# Tuning an antibody Fv against a VOC family protein

The target was a VOC family protein from Bacteroidota: MSTRLLPTLSVRRGKEAVDFYKKAFNAFEIMMVADPEGNIVAELAIDEVHFIVADEAPDYGNYSPESLSGTTIRMGLEVDDPDGVAAQAVASGAQEVYPVADQSYGYRLGCIEDPFGHRWEIFKKLQ

The starting Fv, numbered sequentially along each chain: VH: EVQLQQFGAELVKPGASVKISCKASGYDFTESFMDWVKQSHGKSLEWIGDIIIVMDEIVYNQKFKGKATLTVDKSSSTAYMELRSLTSEDTAIYYCARSKNGNLDHWGQGTSVTVSS VL: DIVMTQSPSSLSVSAGEKVTMSCKSSQSSGLGEWLDLFLAWYQQKPGQPPKLLISGVSTRESGVPDRFTGSGSGTDFTLTISSVQAEDLAVYYCQNPFRRSGTFGAGTKLELK

Structure prediction before any mutation:
């Protein structure tokens, strides 16, 4: 394999965010380290998909959605059961932005917003 | 207590393969990574690769792709590394090590592989 | 690829002396503020496997004496032994395990005069 994408999700309350992603998406914690102030960086995996969660670092220009009152990226998560995954995320503390439904462009897709302000489009392709 | 058991020596001929083992005990084998490290006599440590055991996800150092194959047997808590097409450059001590948060916190005693011409 | 450069390659000191050894990466990880904090130091005594000494730049592992101190940031890291003991004769390796790259430095050999 040559090229892979590894996004870093900046958040406030990094430890809580890691706990949320483990509960909401059954994420596996690859590693997590903390500085003396308790700021964390962690690598997580949902099945074979990896991403990083880190406390925001404004001095490096890395802001959370809470600090920006919005986000610039929506995370598309293709799963076998978008209804179940979205429901588990909401039960874990996410907010439904719009429900999982069959869309005219050929996906069963919905959107949740996690407690840290990141948005996740949870979907599968329709046959 | 965490233990990683390796056997001490393998003498093999050029062109052959060798499969060395690392039996883990004293912890939950599936909740950690197993790493392999090469050390030629009087030389530095070279990271070969690791496996996230619960996910069966293997990453190799590019230098060792095609040379090393990492496998595990979860039922016996044993990790294996096979080295193929052996040459004199493969003569070294090979360590297994458990990793946690990227740190190799427990090491086996190493298996000395000697490739005689 | 990130290259870890250790210096000096060897040190010869008397017991009780303070030593400092360096580990430099060829570049920072490029992911910013926290990812350079993964640096580890390993001690390898003659005839033994390596032993994890310091993780997270500065965190001593259980059983590691207070005389061992890790420090640094960015691309520049140091290991200091405040008062060298005979049992500290070893080769010391640094490693940055980020992204499961596993790159080790070439080591610094500590000898007693």
């Amino acid at each position: 394999m040559s090229t892979r994408l590894l996004p870093t999700l900046s958040v406030r309350r990094g430890k809580e965010a890691v706990d949320f992603y483990k509960k909401a998406f059954n994420a596996f914690e690859i590693m997590m380290v903390a500085d003396p102030e308790g700021n964390i960086v962690a690598e997580l995996a949902i099945d074979e998909v990896h991403f990083i969660v880190a406390d925001e670092a404004p001095d490096y220009g890395n802001y959370s959605p809470e600090s920006l009152s919005g986000t610039t990226i929506r995370m598309g998560l293709e799963v076998d059961d978008p209804d179940g995954v979205a429901a588990q995320a909401v039960a874990s503390g996410a907010q439904e932005v719009y429900p999982v439904a069959d869309q005219s462009y050929g996906y069963r897709l919905g959107c949740i917003e996690d407690p840290f302000g990141h948005r996740w489009e949870i979907f599968k392709k329709l046959q | 207590e965490v233990q990683l058991q390796q056997f001490g020596a393998e003498l093999v001929k050029p062109g052959a393969s060798v499969k060395i083992s690392c039996k883990a005990s004293g912890y939950d084998f599936t909740e950690s990574f197993m790493d392999w490290v090469k050390q030629s006599h009087g030389k530095s440590l070279e990271w070969i690769g690791d496996i996230i055991i619960v996910m069966d996800e293997i990453v190799y150092n590019q230098k060792f792709k095609g040379k090393a194959t990492l496998t595990v047997d979860k039922s016996s808590s044993t990790a294996y590394m096979e080295l193929r097409s052996l040459t004199s450059e493969d003569t070294a001590i090979y360590y297994c090590a458990r990793s946690k948060n990227g740190n190799l916190d427990h090491w086996g005693q190493g298996t000395s592989v000697t490739v005689s011409s | 690829d990130i290259v870890m450069t250790q210096s000096p390659s060897s040190l010869s000191v008397s017991a009780g002396e303070k030593v400092t050894m360096s580990c430099k990466s060829s570049q920072s990880s490029g992911l910013g503020e926290w990812l350079d904090l993964f640096l580890a130091w390993y001690q390898q005594k003659p005839g033994q496997p390596p032993k994890l000494l310091i993780s997270g730049v500065s965190t001593r592992e259980s059983g590691v004496p207070d005389r061992f101190t890790g420090s640094g940031s960015g691309t520049d890291f140091t290991l200091t032994i405040s008062s060298v003991q005979a049992e500290d004769l070893a080769v010391y390796y640094c490693q940055n395990p980020f992204r499961r790259s596993g790159t080790f430095g070439a080591g610094t050999k500590l000898e007693l005069k």

All structures and binding changes here came from a model's predictions for each mutant, not from measurements.

Mutant 1 carried VL Glu33Gln + Thr59Lys + Arg99Phe. Glu33 had touched target Ala57 and Tyr60 and hydrogen-bonded to Asn62, Arg99 had grazed target Leu6, and Thr59 had no lasting contact. Predicted affinity stayed about level, so the starting design remained the reference. Gln33 kept the hydrogen bond but left target Ala57, while Phe99 reached target Ile52.

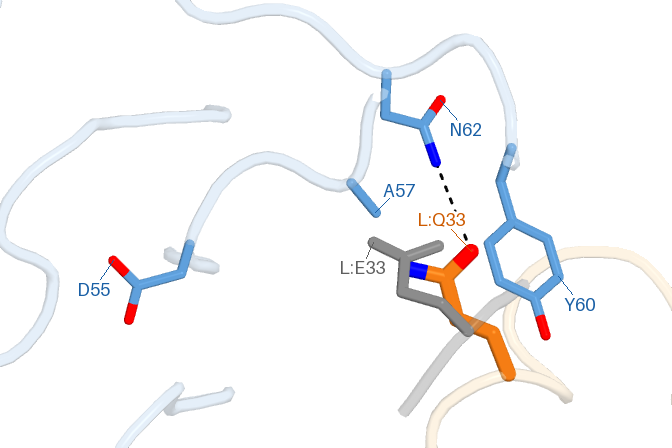
VL Glu33Gln near target Ala57, Tyr60 and Asn62, with the old side chain gray, the new one orange and target residues blue. Throughout, dashed lines are the polar contacts of just the one model drawn; only those that persist from model to model count as bonds in the text.

Mutant 2 combined VH Met55Leu with VL Gly32Asn + Pro97Asn. Met55 had rested against target Phe28 and Ala45; the other two had no stable contacts. The model predicted stronger binding, making this the reference. Leu55 only skimmed the target, and Asn32 brushed target Tyr60. Elsewhere, VH Asn101 and VL Leu37 gained packing against target Met32 and Val33, respectively. The loops may have settled better, though no single substitution could be credited.

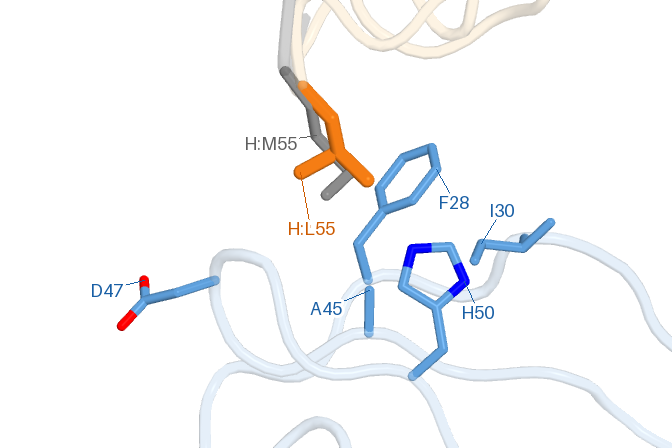
VH Met55Leu beside target Phe28, Ala45 and Asp47.

Mutant 3 introduced VL Glu33Gln + Arg99Phe. Glu33 had still contacted target Ala57, Tyr60 and Asn62, while Arg99 had just reached target Leu6 and Ile52. The pair enhanced predicted affinity and was carried forward. Gln33 retained target Tyr60 and Asn62, and Phe99 lay against target Met31 and Ile52, a greasy patch that plausibly suited a ring better than a charge. Mutant 1 had included this pair, so its Lys59 or its different background may have masked the benefit.

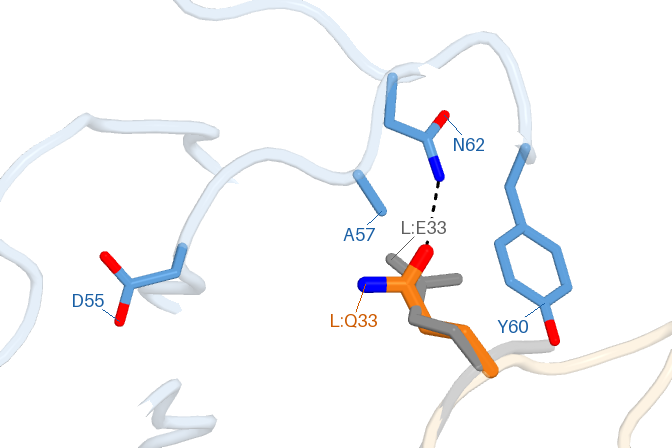
VL Glu33Gln with target Asp55, Ala57, Tyr60 and Asn62.

Mutant 4 joined VH Glu57Ser to VL Phe38Trp + Phe99Ile. Glu57 had hydrogen-bonded to target His50, and the two phenylalanines together had covered target Met31, Val33 and Ile52. It was predicted to bind far worse and was dropped. The model could not place it reliably, so new contacts were unknown. Shortening a hydrogen-bonding side chain while reshaping two hydrophobic contacts may have been too disruptive.

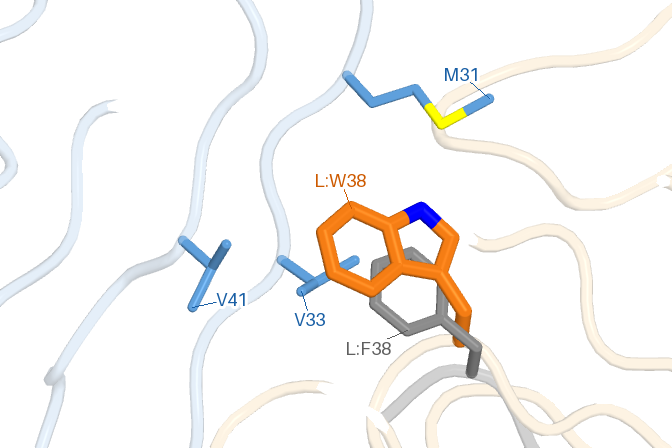
VL Phe38Trp near target Met31, Val33 and Val41.

Mutant 5 was VH Val54Leu + VL Gln33Met. Val54 had touched target Phe28, and Gln33 had engaged target Tyr60 and Asn62. Modelled binding was looser than the reference's, and neither substitution was kept. Leu54 still met Phe28, and Met33 lay against target Ala57 and Tyr60, but the Asn62 hydrogen bond vanished. That loss was a plausible cause, since methionine lacks glutamine's amide.

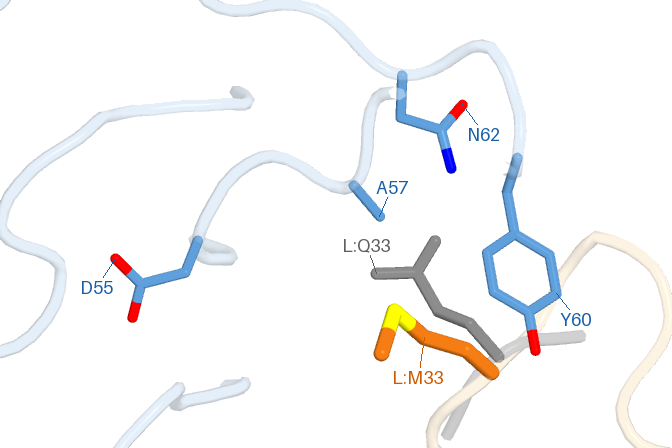
VL Gln33Met beside target Ala57, Tyr60 and Asn62.

Mutant 6 combined VH Asn101Val with VL Gly30Val + Trp34Val. Asn101 had hydrogen-bonded to the target's Met32 backbone and touched its Val33. Trp34 had spanned target Thr8, Val41 and Ala54, and Gly30 had grazed target Tyr60. Predicted affinity fell sharply, and the reference stood. No dependable complex emerged, but valine probably could replace neither the amide nor the broad indole ring.

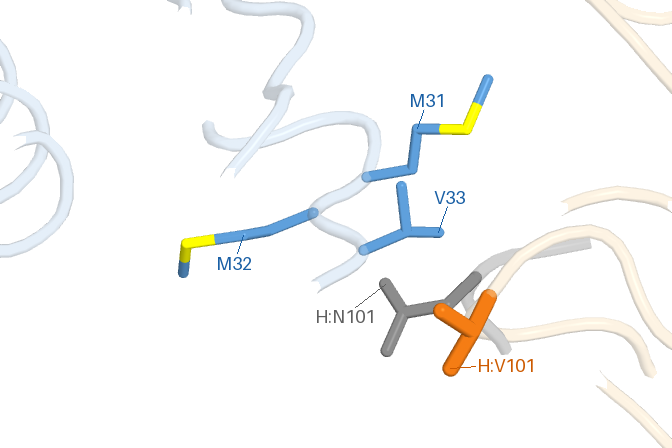
VH Asn101Val near target Met31, Met32 and Val33.

Mutant 7 carried VH Asn101Arg with VL Gly30Ala + Leu37Asn. Asn101 and Gly30 had the contacts just described, and Leu37 had lain along target Val33, Ala34 and Asp35. Much weaker binding was predicted, and the mutant was discarded. Its position on the target was uncertain. A bulky charge near the target backbone, or a polar group in place of leucine, could have been responsible.

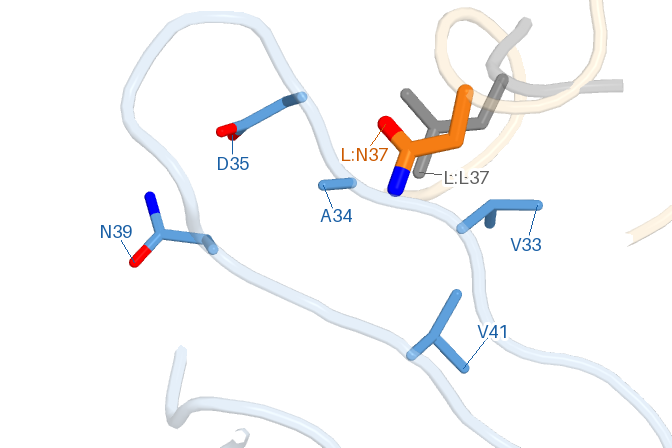
VL Leu37Asn beside target Val33, Ala34 and Asp35.

Mutant 8 brought together VH Val54Lys + Ile58Thr and VL Ser101Thr. Only Val54 had made a consistent contact, with target Phe28. The substitutions enhanced computed affinity and entered the reference. Lys54 still leaned on Phe28, presumably through its hydrocarbon stem, and neither threonine engaged the target. The contacts did not explain the gain.

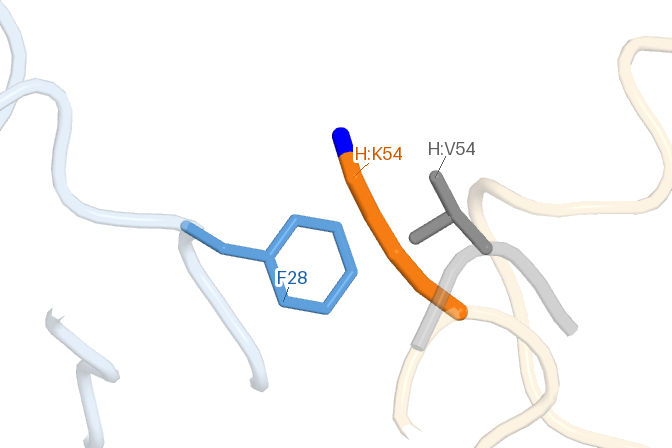
VH Val54Lys next to target Phe28.

Mutant 9 combined VH Leu55Phe + Glu57His with VL Trp34Leu. Leu55 had touched target Ile30, Glu57 had hydrogen-bonded to target His50, and Trp34 had covered target Val41 and Ala54. In the model it bound far worse, leaving the reference unchanged. No trustworthy placement was found. As in mutants 4 and 6, losing Glu57 or Trp34 was a plausible cause, but neither was tested alone.

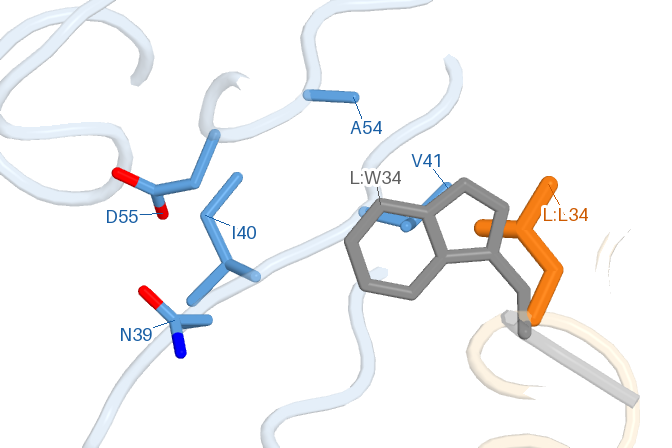
VL Trp34Leu near target Val41, Ala54 and Asp55.

Mutant 10 changed one residue, VL Phe99Ser, where the ring had rested on target Met31 and Ile52. This produced looser predicted binding, so phenylalanine stayed. Ser99 made no lasting contact, suggesting that it was too small and polar to cover this hydrophobic patch.

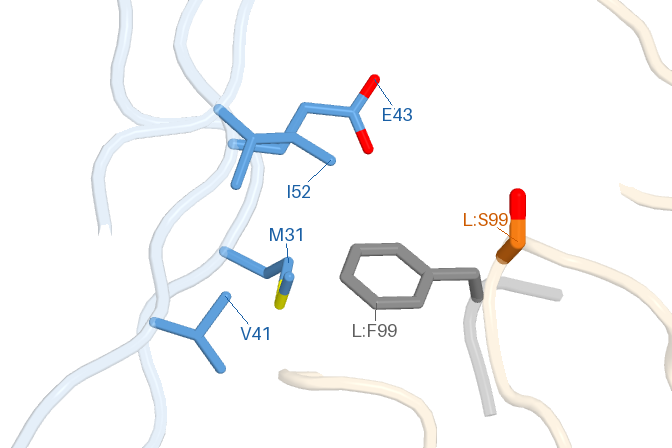
VL Phe99Ser with target Met31 and Ile52.

Mutant 11 was VL Ser29Glu + Leu37Phe. Ser29 had brushed target Tyr60, and Leu37 had contacted target Val33, Ala34 and Asp35. Predicted affinity fell, and the pair was set aside. Phe37 kept those partners and added target Asn39, Ile40 and Val41, while Glu29 lost touch with the target. The extra contacts did not account for the decline; crowding by the ring or the added charge might have.

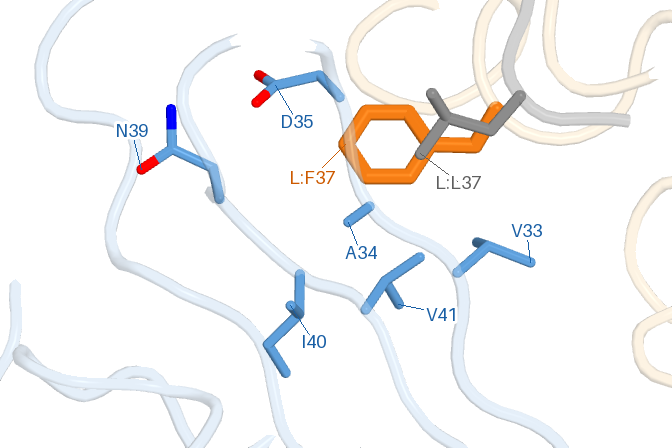
VL Leu37Phe among target Val33, Asp35, Asn39 and Val41.

Mutant 12 carried VH Phe33Leu, at a position that had leaned on target Ile30. It was expected to bind more strongly and became the reference. Leu33 kept that contact, while VH Leu55 lost its own with Ile30. The smaller side chain may have fitted more comfortably, though no new contact showed why.

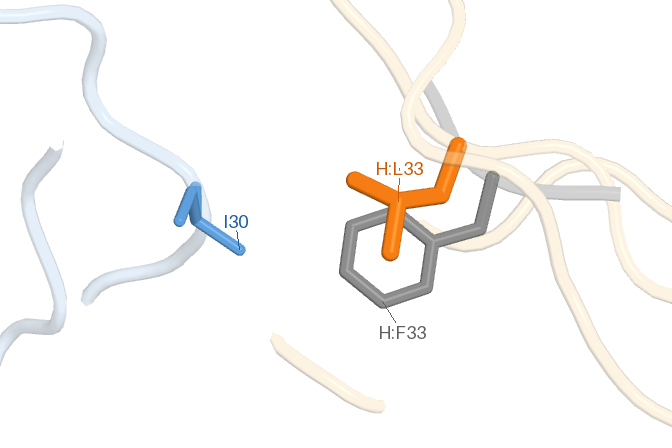
VH Phe33Leu next to target Ile30.

Mutant 13 introduced VH Leu55Ile, where the leucine had most recently rested against target Phe28. The substitution reduced predicted affinity and was not retained. Ile55 left Phe28 and only skimmed target Ala45, Asp47 and His50. Branching closer to the backbone probably suited this spot less well.

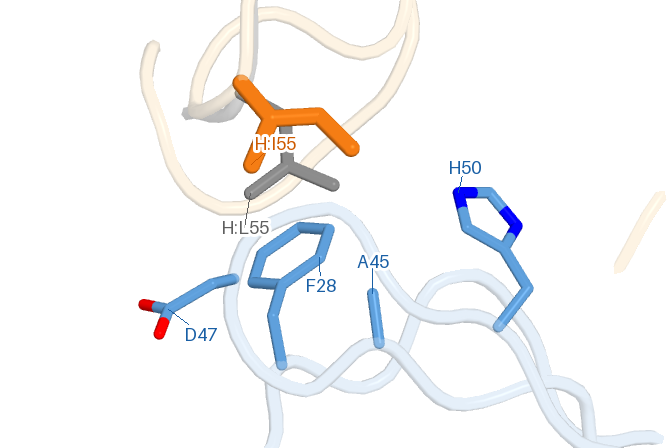
VH Leu55Ile near target Phe28, Ala45, Asp47 and His50.

Mutant 14 was VL Phe99Tyr, altering the ring that had bridged target Met31 and Ile52. It was predicted to bind worse, and the reference held. Tyr99 kept target Ile52 and gained Leu6 but lost Met31. Accommodating the hydroxyl may have pulled the ring off part of its hydrophobic seat.

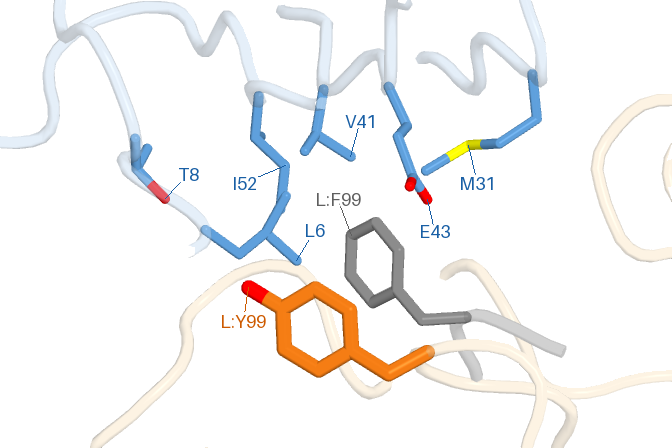
VL Phe99Tyr with target Leu6, Met31 and Ile52.

Mutant 15 carried VL Gln33Ala. The glutamine had touched target Tyr60 and hydrogen-bonded to Asn62. Computed binding was looser, so glutamine remained. Ala33 still reached Tyr60 but could not form the bond, and VL Trp34 lost target Thr8. Both losses had also appeared in mutant 5, suggesting that the hydrogen bond helped position this loop.

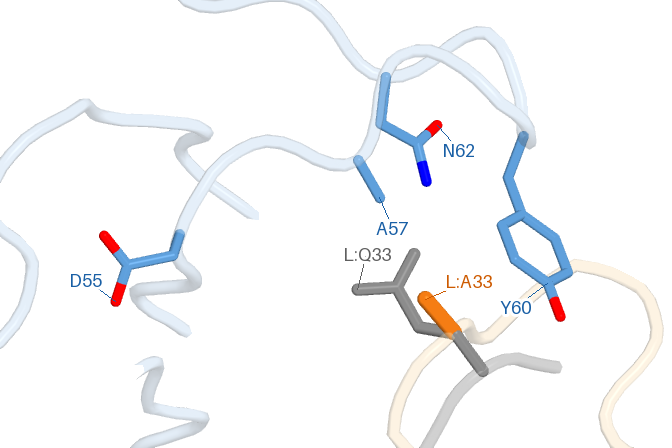
VL Gln33Ala beside target Tyr60 and Asn62.

Mutant 16 combined VH Gly102Ala + Asn103Val with VL Ser58Thr. Gly102 had grazed target Met31, and the others had no persistent contacts. Predicted affinity rose, and all three were kept. Ala102 lightly touched target Met31 and Val33, while VH Asn101 lost its hydrogen bond to the target's Met32 backbone. These changes did not readily explain the gain, although replacing glycine might have steadied the loop.

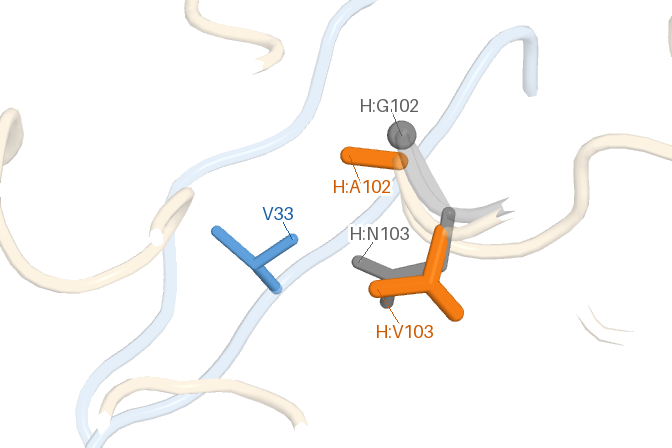
VH Gly102Ala + Asn103Val near target Val33.

Mutant 16 was the best design overall, with a confidently modelled interface and far better predicted binding than the start. It carried VH Phe33Leu + Val54Lys + Met55Leu + Ile58Thr + Gly102Ala + Asn103Val and VL Gly32Asn + Glu33Gln + Ser58Thr + Pro97Asn + Arg99Phe + Ser101Thr.

Its sequence was: VH: EVQLQQFGAELVKPGASVKISCKASGYDFTESLMDWVKQSHGKSLEWIGDIIIKLDETVYNQKFKGKATLTVDKSSSTAYMELRSLTSEDTAIYYCARSKNAVLDHWGQGTSVTVSS VL: DIVMTQSPSSLSVSAGEKVTMSCKSSQSSGLNQWLDLFLAWYQQKPGQPPKLLISGVTTRESGVPDRFTGSGSGTDFTLTISSVQAEDLAVYYCQNNFFRTGTFGAGTKLELK

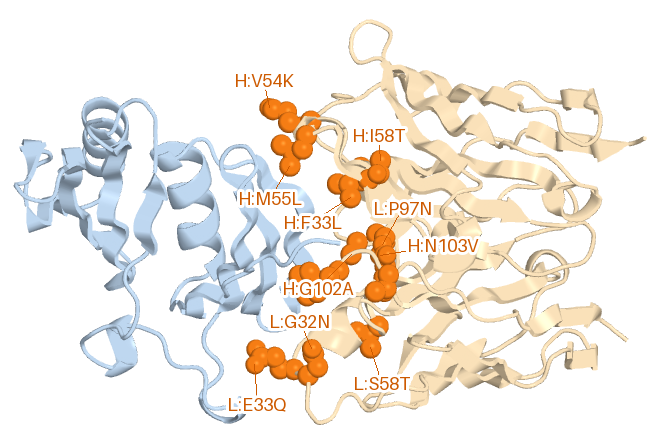
The final complex, with the target pale blue, the binder pale orange and side chains that differ from the start as orange spheres.

The predictions favored well-fitted hydrophobic side chains against the target's strands. The clearest cases were VL Phe99 on target Met31 and Ile52, preferred over serine or tyrosine; VH Leu33 on target Ile30, preferred over phenylalanine; and leucine over isoleucine at VH 55. VH Ile52 and Lys54 covered target Phe28, and VH Asn101 sat on target Met32. VL Trp34, Leu37 and Phe38 covered the surface around target Val33 and Val41. Two polar side chains completed the interface, with VL Gln33 hydrogen-bonding to target Asn62 and VH Glu57 to target His50.

The predictions argued against removing the hydrogen-bonding group at VL 33, and against assuming that more contact means tighter binding. Every mutant that replaced VH Glu57, VH Asn101, VL Trp34 or VL Phe38 had much weaker predicted binding, so keeping them looked prudent, although each was changed only alongside other residues.